The target is a MADF domain-containing protein from ants (Formicidae).

Target sequence: MFYKEDEDGNLLDDISESKELDKEIISIVRANRFLYNKNEKLYSNTQMKRLAWTTIGENLSKKKTGVEVEHRFAQLRQRFVKERKKVIQSQGRSGAGASHQIYTPQWDLYNDLMFLADTIKHRK

Starting nanobody, numbered sequentially along the chain: EVQLVESGGGLVQAGESLRLSCAASGSTSSIYNMGWYRQPPGKQREGVAAIIFGVFKKYAESVKGRFAISKANAKNTVYLQMNSLRPEDTAVYYCKVEDEDGDYWGQGTQVTVSS

Predicted starting complex, target first:
Amino acid sequence: MFYKEDEDGNLLDDISESKELDKEIISIVRANRFLYNKNEKLYSNTQMKRLAWTTIGENLSKKKTGVEVEHRFAQLRQRFVKERKKVIQSQGRSGAGASHQIYTPQWDLYNDLMFLADTIKHRK
Amino acid sequence: EVQLVESGGGLVQAGESLRLSCAASGSTSSIYNMGWYRQPPGKQREGVAAIIFGVFKKYAESVKGRFAISKANAKNTVYLQMNSLRPEDTAVYYCKVEDEDGDYWGQGTQVTVSS
Repeated sequence: MFYKEDEDGNLLDDISESKELDKEIISIVRANRFLYNKNEKLYSNTQMKRLAWTTIGENLSKKKTGVEVEHRFAQLRQRFVKERKKVIQSQGRSGAGASHQIYTPQWDLYNDLMFLADTIKHRK
Repeated sequence: EVQLVESGGGLVQAGESLRLSCAASGSTSSIYNMGWYRQPPGKQREGVAAIIFGVFKKYAESVKGRFAISKANAKNTVYLQMNSLRPEDTAVYYCKVEDEDGDYWGQGTQVTVSS
């Protein structure tokens, strides 16, 4: 959970715009499996992936370069991997006791990124 | 390999609407662009509308505001809603998909708009 001091609308608008831009990126990547799923034929095609990232950046509601979009998605994926690991680890804690708590992510974008779950390997 | 089946063409009066559809089948998991081209009588084939990387809709200037492209994501089917048709929209309309293996074209469907 983030705490922040409000200034007359500016910071909240920037955060809200950034979150909405992240949702745009996530939605587009979800539609293009080769950008995240190593089992897709195009996953190893560096030229096609670069073209896709560039095309995404040109068509966002706030334009970005392909490098910026790719980097931002990598950050989102990295955070999702960390949050997903916490969920998975909390589910494996079975004991003789009557209760244990399942970790529930508090990150707004966690569910938007659930399409990545099958592509992520966790250490055994 | 991808097979394309187009439908929805025909003869209509100016001002009326038609909806074209194109269903892709076969090895469709690596299709990344789908769209529509047309070839008017005696002219070169020209782009009409496309969905780029599954999400970005692009249109020729001559059809903006009148035509709408859409896609059924789970079915690899693309649609072209053609409203306010004009005689100059008369053409053979072709579905095109861009796939990892190359480009695939439908056989075309005739759209004829009479005044």

All structures and effects on binding here are computed rather than measured, and may be mistaken.

What happens when the binder changes from K to D at position 58, in CDR2?

Result: The substitution is expected to hurt. Binder K58 makes a hydrogen bond to target N59, whereas the variant with the shorter, acidic side chain cannot be placed reliably on the target. The starting design remains the incumbent, the best so far and the basis for the next step.

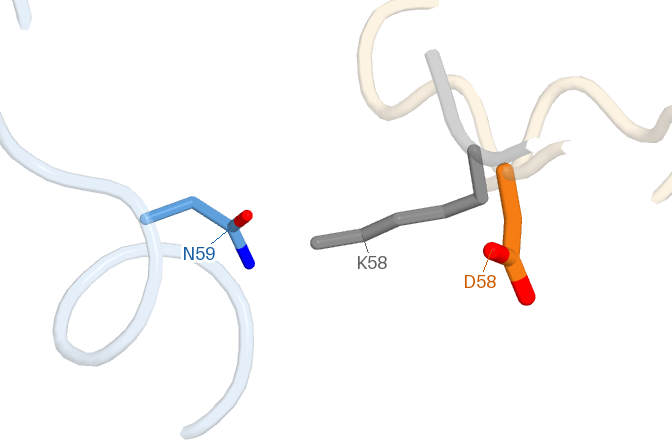
K to D at position 58 beside target N59, with the old side chain gray, the new one orange and target residues blue. Here and below, any dashes link polar atoms that lie close in one sampled model; the text goes by what most predictions agree on, which may be fewer bonds.

What about I to Y at position 52 together with F to L at position 53, both in CDR2?

Result: This pair is expected to hurt. Binder I52 only grazes target T55, but F53 lies against target N32, F34, M48, L51, A52 and T55, with a backbone hydrogen bond to N32. The variant has no dependable binding arrangement, and either substitution could be responsible.

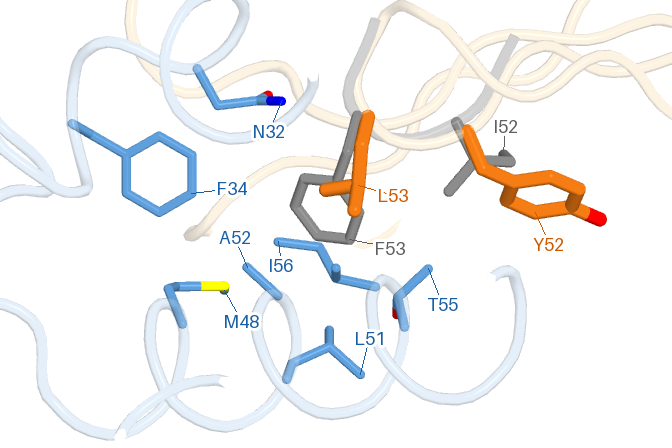
I to Y at position 52 and F to L at position 53, with target F34, M48, L51 and T55.

How does the binder fare with S to R at position 30, in CDR1, and E to L at position 100, in CDR3?

Result: Together they are expected to help, and both enter the incumbent. Binder S30 brushes target L42, while R30 lightly reaches N45 and M48 too. Binder E100 rests on target K41 and L42, but L100 lies against the helical Q47 and M48, and binder Y32 gains target L51. Better nonpolar coverage of this helix may explain the gain, though neither substitution can take sole credit.

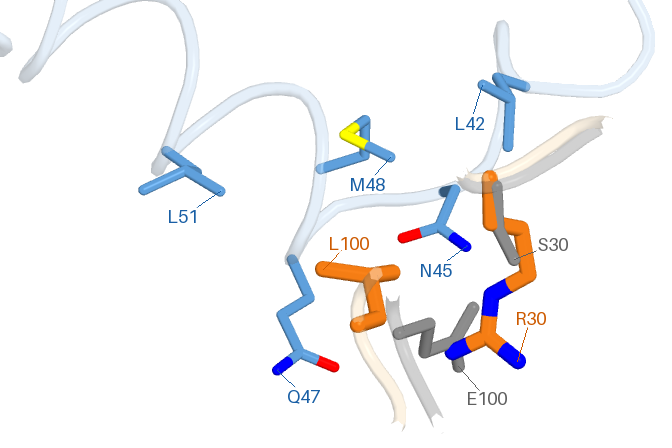
S to R at position 30 and E to L at position 100 near target L42, Q47 and M48, with the old binder overlaid on the new pose.

What comes of F to Y at position 56, in CDR2, with L to K at position 100?

Result: The combination is expected to hurt. The binder sits differently: its residue 56 leaves target I28, T55, I56 and N59 for L42 and M48, while its residue 100 moves from target Q47 and M48 to I28. Both substitutions add polarity, which may disfavor the earlier, largely nonpolar fit.

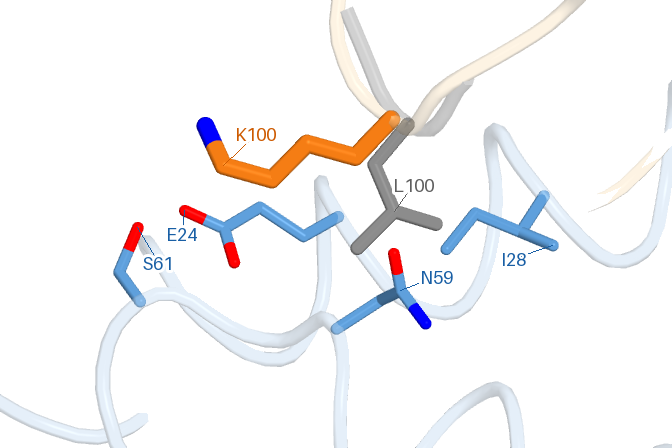
L to K at position 100 near target E24, I28, N59 and S61, with the old binder overlaid on the new pose.

And Y to T at position 32, in CDR1, with F to L at position 53?

Result: This step is expected to hurt badly. In the incumbent, both binder rings press against target M48 and L51. With two smaller side chains no convincing complex emerges, perhaps because too little of that hydrophobic surface is covered.

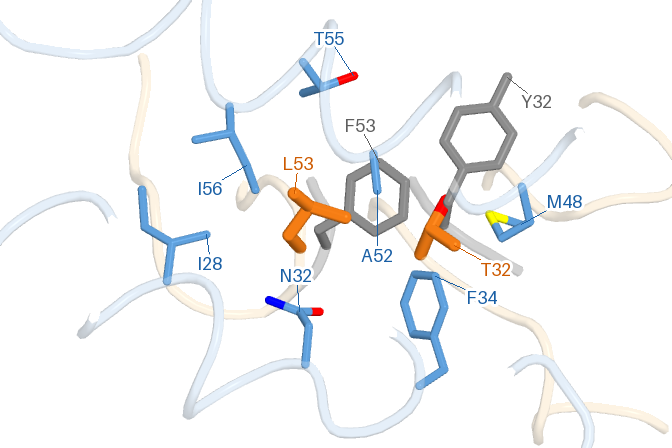
Y to T at position 32 and F to L at position 53, with target F34, M48, A52 and T55.

Does I to L at position 52 make a difference?

Result: It is expected to hurt. Binder L52 packs against target T55, which I52 hardly reaches. The side chains differ only in branching, and the closer contact does not explain the loss.

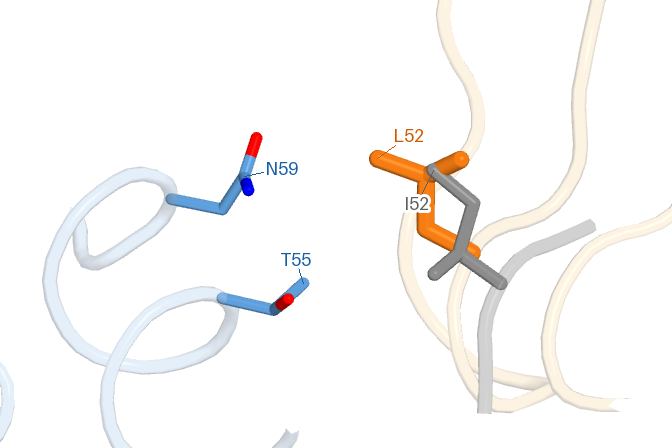
I to L at position 52, with target T55 and N59.

What does L to W at position 100 do?

Result: Tryptophan is expected to hurt greatly. Binder L100 fits against target Q47 and M48, but the variant finds no reliable placement. The rigid double ring may be too bulky for this spot.

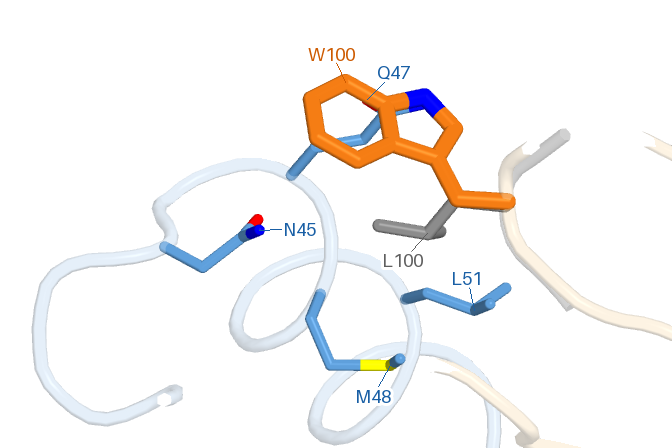
L to W at position 100, overlaid on the earlier pose, with target N45, Q47, M48 and L51.

How about F to M at position 56?

Result: This is expected to hurt a great deal. Binder F56 contacts target I28, T55, I56 and N59, and with methionine the binding arrangement becomes uncertain. Methionine is nonpolar but flexible, so shape or stiffness may matter alongside hydrophobicity.

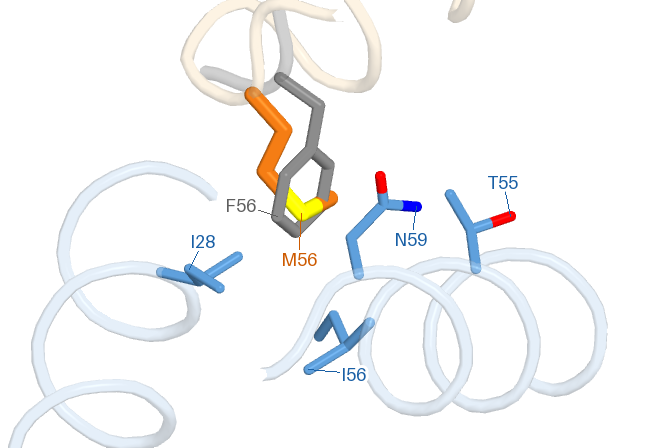
F to M at position 56, with target I28, T55, I56 and N59.

What follows from F to S at position 53?

Result: Serine is expected to hurt severely. The ring of binder F53 covers target F34, M48, L51, A52 and T55. A small polar side chain probably cannot fill this mostly hydrophobic site, and no trustworthy complex is predicted.

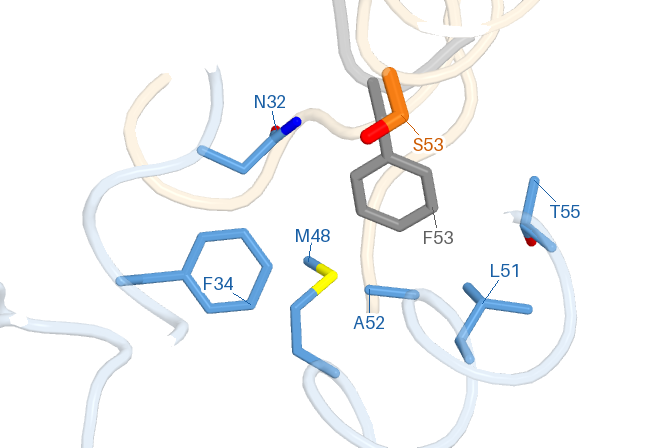
F to S at position 53, overlaid on the earlier pose, with target F34, M48, L51 and A52.

What is the effect of F to N at position 56?

Result: It is expected to hurt considerably. An amide is probably a poor partner for target I28 and I56, which the binder's phenylalanine touches, and the variant has no clear seat on the target.

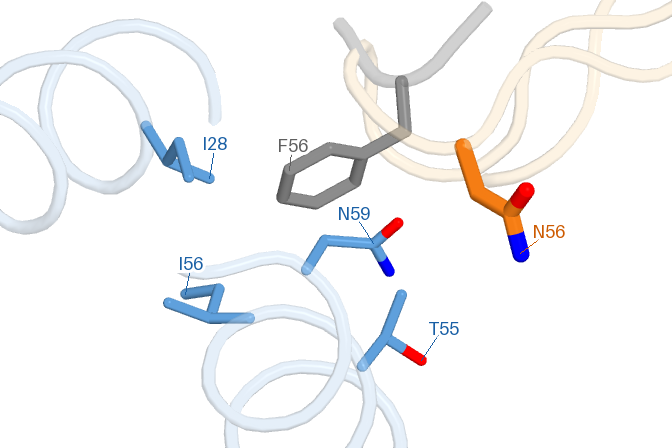
F to N at position 56, with target I28, T55, I56 and N59.

How does F to Y at position 53 turn out?

Result: Though it adds only a hydroxyl, the substitution is expected to hurt sharply. The variant cannot be positioned with confidence. The site around target F34, L51 and A52 may offer that hydroxyl neither room nor a hydrogen-bond partner.

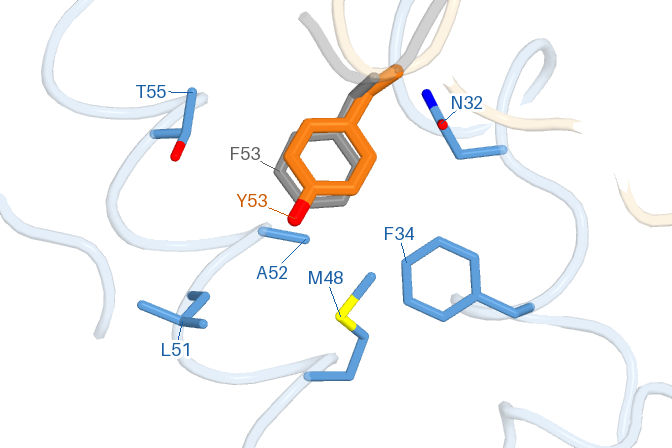
F to Y at position 53, with target F34, M48, L51 and A52.

What if the substitution is K to E at position 58?

Result: Reversing the charge is expected to hurt greatly. Glutamate cannot donate the hydrogen bond that binder K58 gives target N59, and, as with aspartate, the complex is left uncertain. An acid may be unwelcome here.

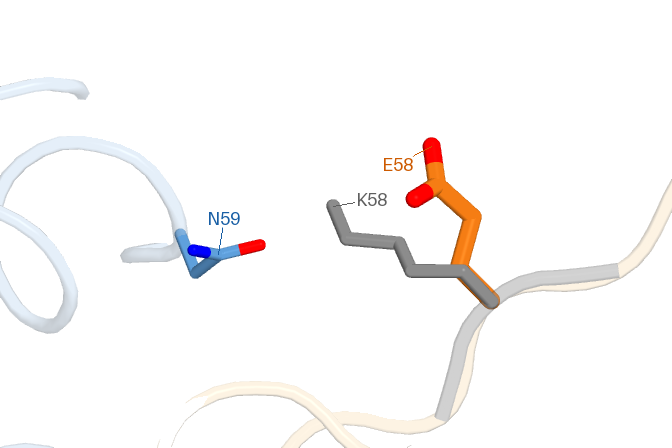
K to E at position 58, overlaid on the earlier pose, with target N59.

Where does R to F at position 30, paired with F to N at position 56, lead?

Result: The pair is expected to hurt badly, and yields no dependable placement. Binder R30 only skims target L42, N45 and M48, while F56 is well packed. Asparagine at 56 is already very costly alone, so this says little about position 30.

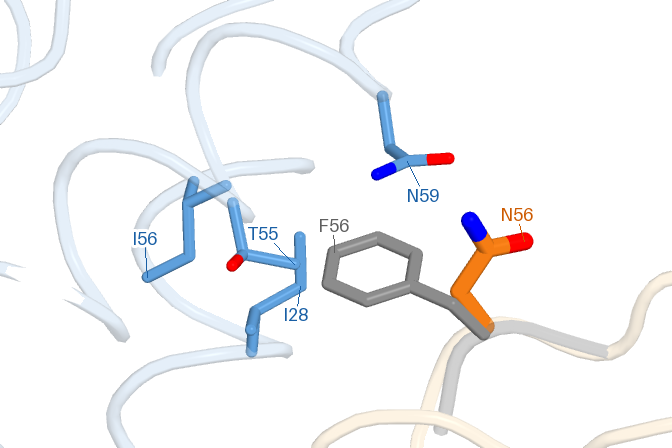
F to N at position 56, overlaid on the earlier pose, with target I28, T55, I56 and N59.

What about K to G at position 58?

Result: Glycine is expected to hurt severely. It removes the side chain that reaches target N59 and may loosen the binder's backbone, and no reliable complex appears. Added negative charge therefore cannot explain every loss at this position.

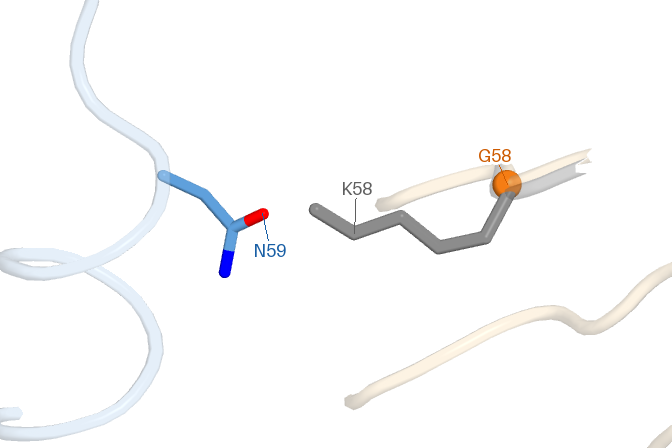
K to G at position 58, overlaid on the earlier pose, with target N59.

How do F to L at position 53 and F to T at position 56 fare together?

Result: They are expected to hurt a great deal. The two binder rings cover adjoining patches, around target M48 and I28 respectively, that meet at target T55. Shrinking both probably sacrifices too much packing, and where the variant sits is unclear.

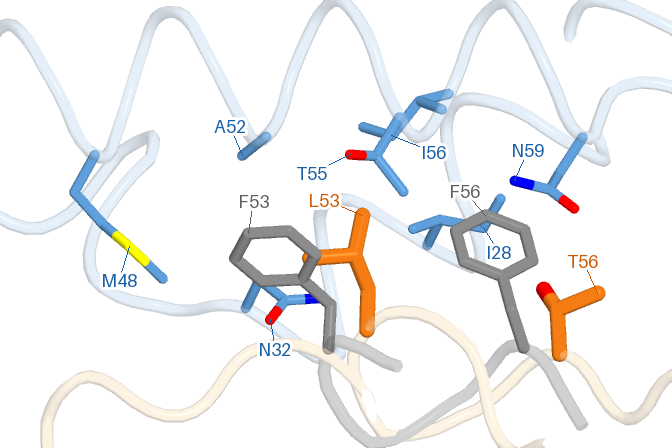
F to L at position 53 and F to T at position 56, with target I28, M48, T55 and N59.

What happens with R to G at position 30 and L to E at position 100?

Result: This step is expected to hurt. The binder shifts, and its G30 keeps no consistent contact. Binder E100 returns to target K41 and L42, hydrogen-bonding to the K41 backbone but approaching the like-charged target E40. Binder D101 gains a salt bridge to target K41, while binder Y32 trades target L51 for L42. Repulsion and lost helix packing may outweigh the new polar contacts.

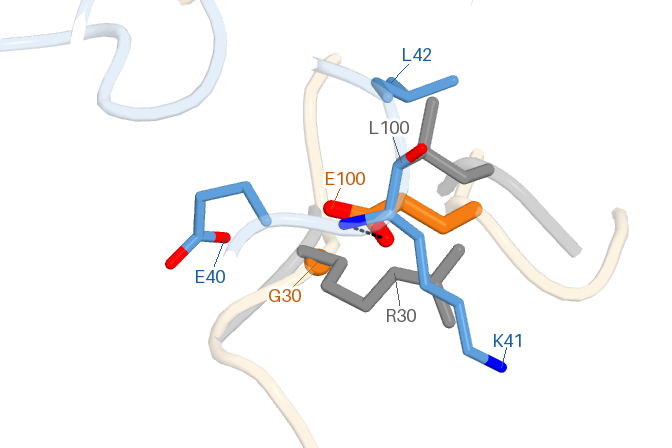
R to G at position 30 and L to E at position 100 near target E40, K41 and L42, with the old binder overlaid on the new pose.

And F to I at position 56?

Result: Isoleucine is expected to help, and joins the incumbent. It keeps target I28 and N59 while giving up target T55 and I56, and binder V55 gains target A31. A compact, branched hydrophobe may settle here better than a large ring, flexible methionine or polar asparagine. Binder K58 loses its hydrogen bond to target N59, so that bond alone is unlikely to explain the preference for lysine.

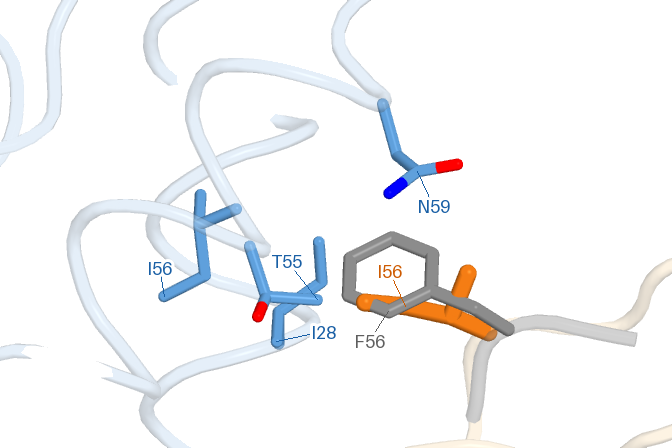
F to I at position 56, with target I28, T55, I56 and N59.

What does G to Q at position 54, in CDR2, do?

Result: The substitution is expected to help and is carried forward. Binder G54 has no lasting contact, whereas Q54 lightly touches target A31 and N32. Glutamine may suit this partly polar edge or restrain the loop, but such faint contacts leave the cause open.

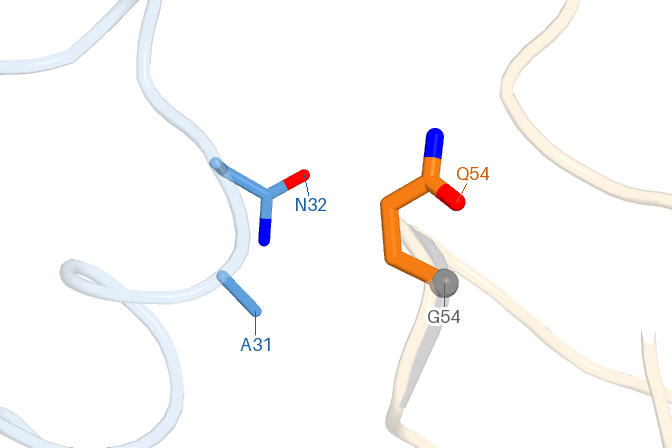
G to Q at position 54, with target A31 and N32.

How does I to L at position 52 fare in this incumbent?

Result: Again it is expected to hurt, so isoleucine stays. Binder L52 packs more closely on target T55, binder I56 picks up target T55 and I56, and binder K58 meets target N59. Binder L100, however, loses target Q47. Contacts mostly grow, so they do not readily explain the outcome.

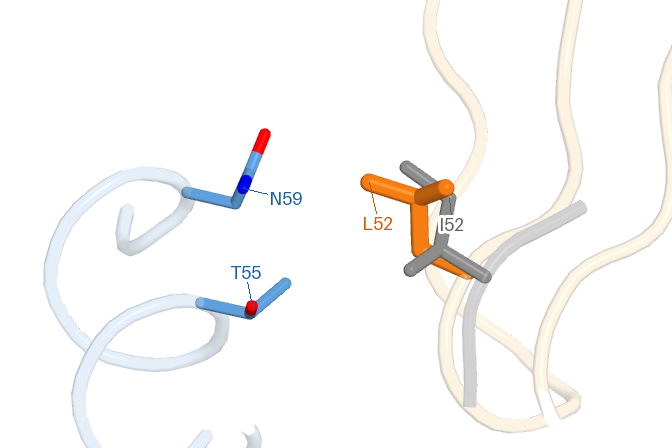
I to L at position 52, with target T55 and N59.

The best design overall combines S to R at position 30, G to Q at position 54, F to I at position 56 and E to L at position 100. Together these are expected to help greatly relative to the start, and the interface is modelled with confidence.

Final sequence: EVQLVESGGGLVQAGESLRLSCAASGSTSRIYNMGWYRQPPGKQREGVAAIIFQVIKKYAESVKGRFAISKANAKNTVYLQMNSLRPEDTAVYYCKVEDLDGDYWGQGTQVTVSS

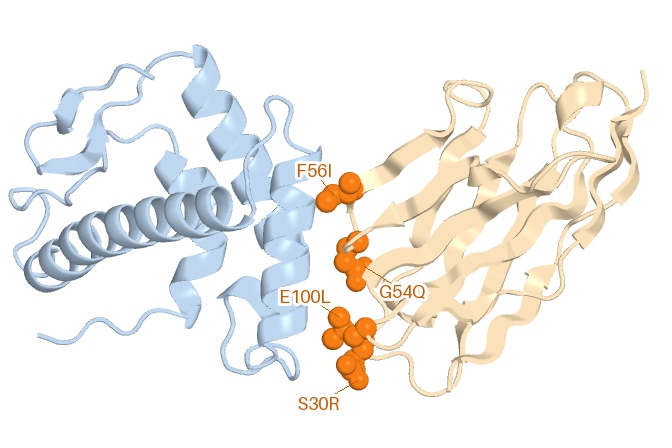
The final complex, with the target pale blue, the binder pale orange and side chains that differ from the start as orange spheres.

What does this target want from a binder?

The predictions favor well-fitted hydrophobic side chains against its helices. Binder F53 is central, covering target F34, M48, L51, A52 and T55 and making a backbone hydrogen bond to target N32. On one side, the binder's branched V55 and I56 share target I28 and reach A31 and N59 respectively. On the other, binder Y32 lays a ring on target M48 and L51, and the medium-sized binder L100 meets target Q47 and M48. Around this core, the predictions favor binder I52, Q54 and K58, while the benefit of R30 is seen only together with L100.

In the binder, they disfavor serine or tyrosine at 53, methionine or asparagine at 56, an acid or glycine at 58, tryptophan at 100, and leucine at 52 despite its closer packing.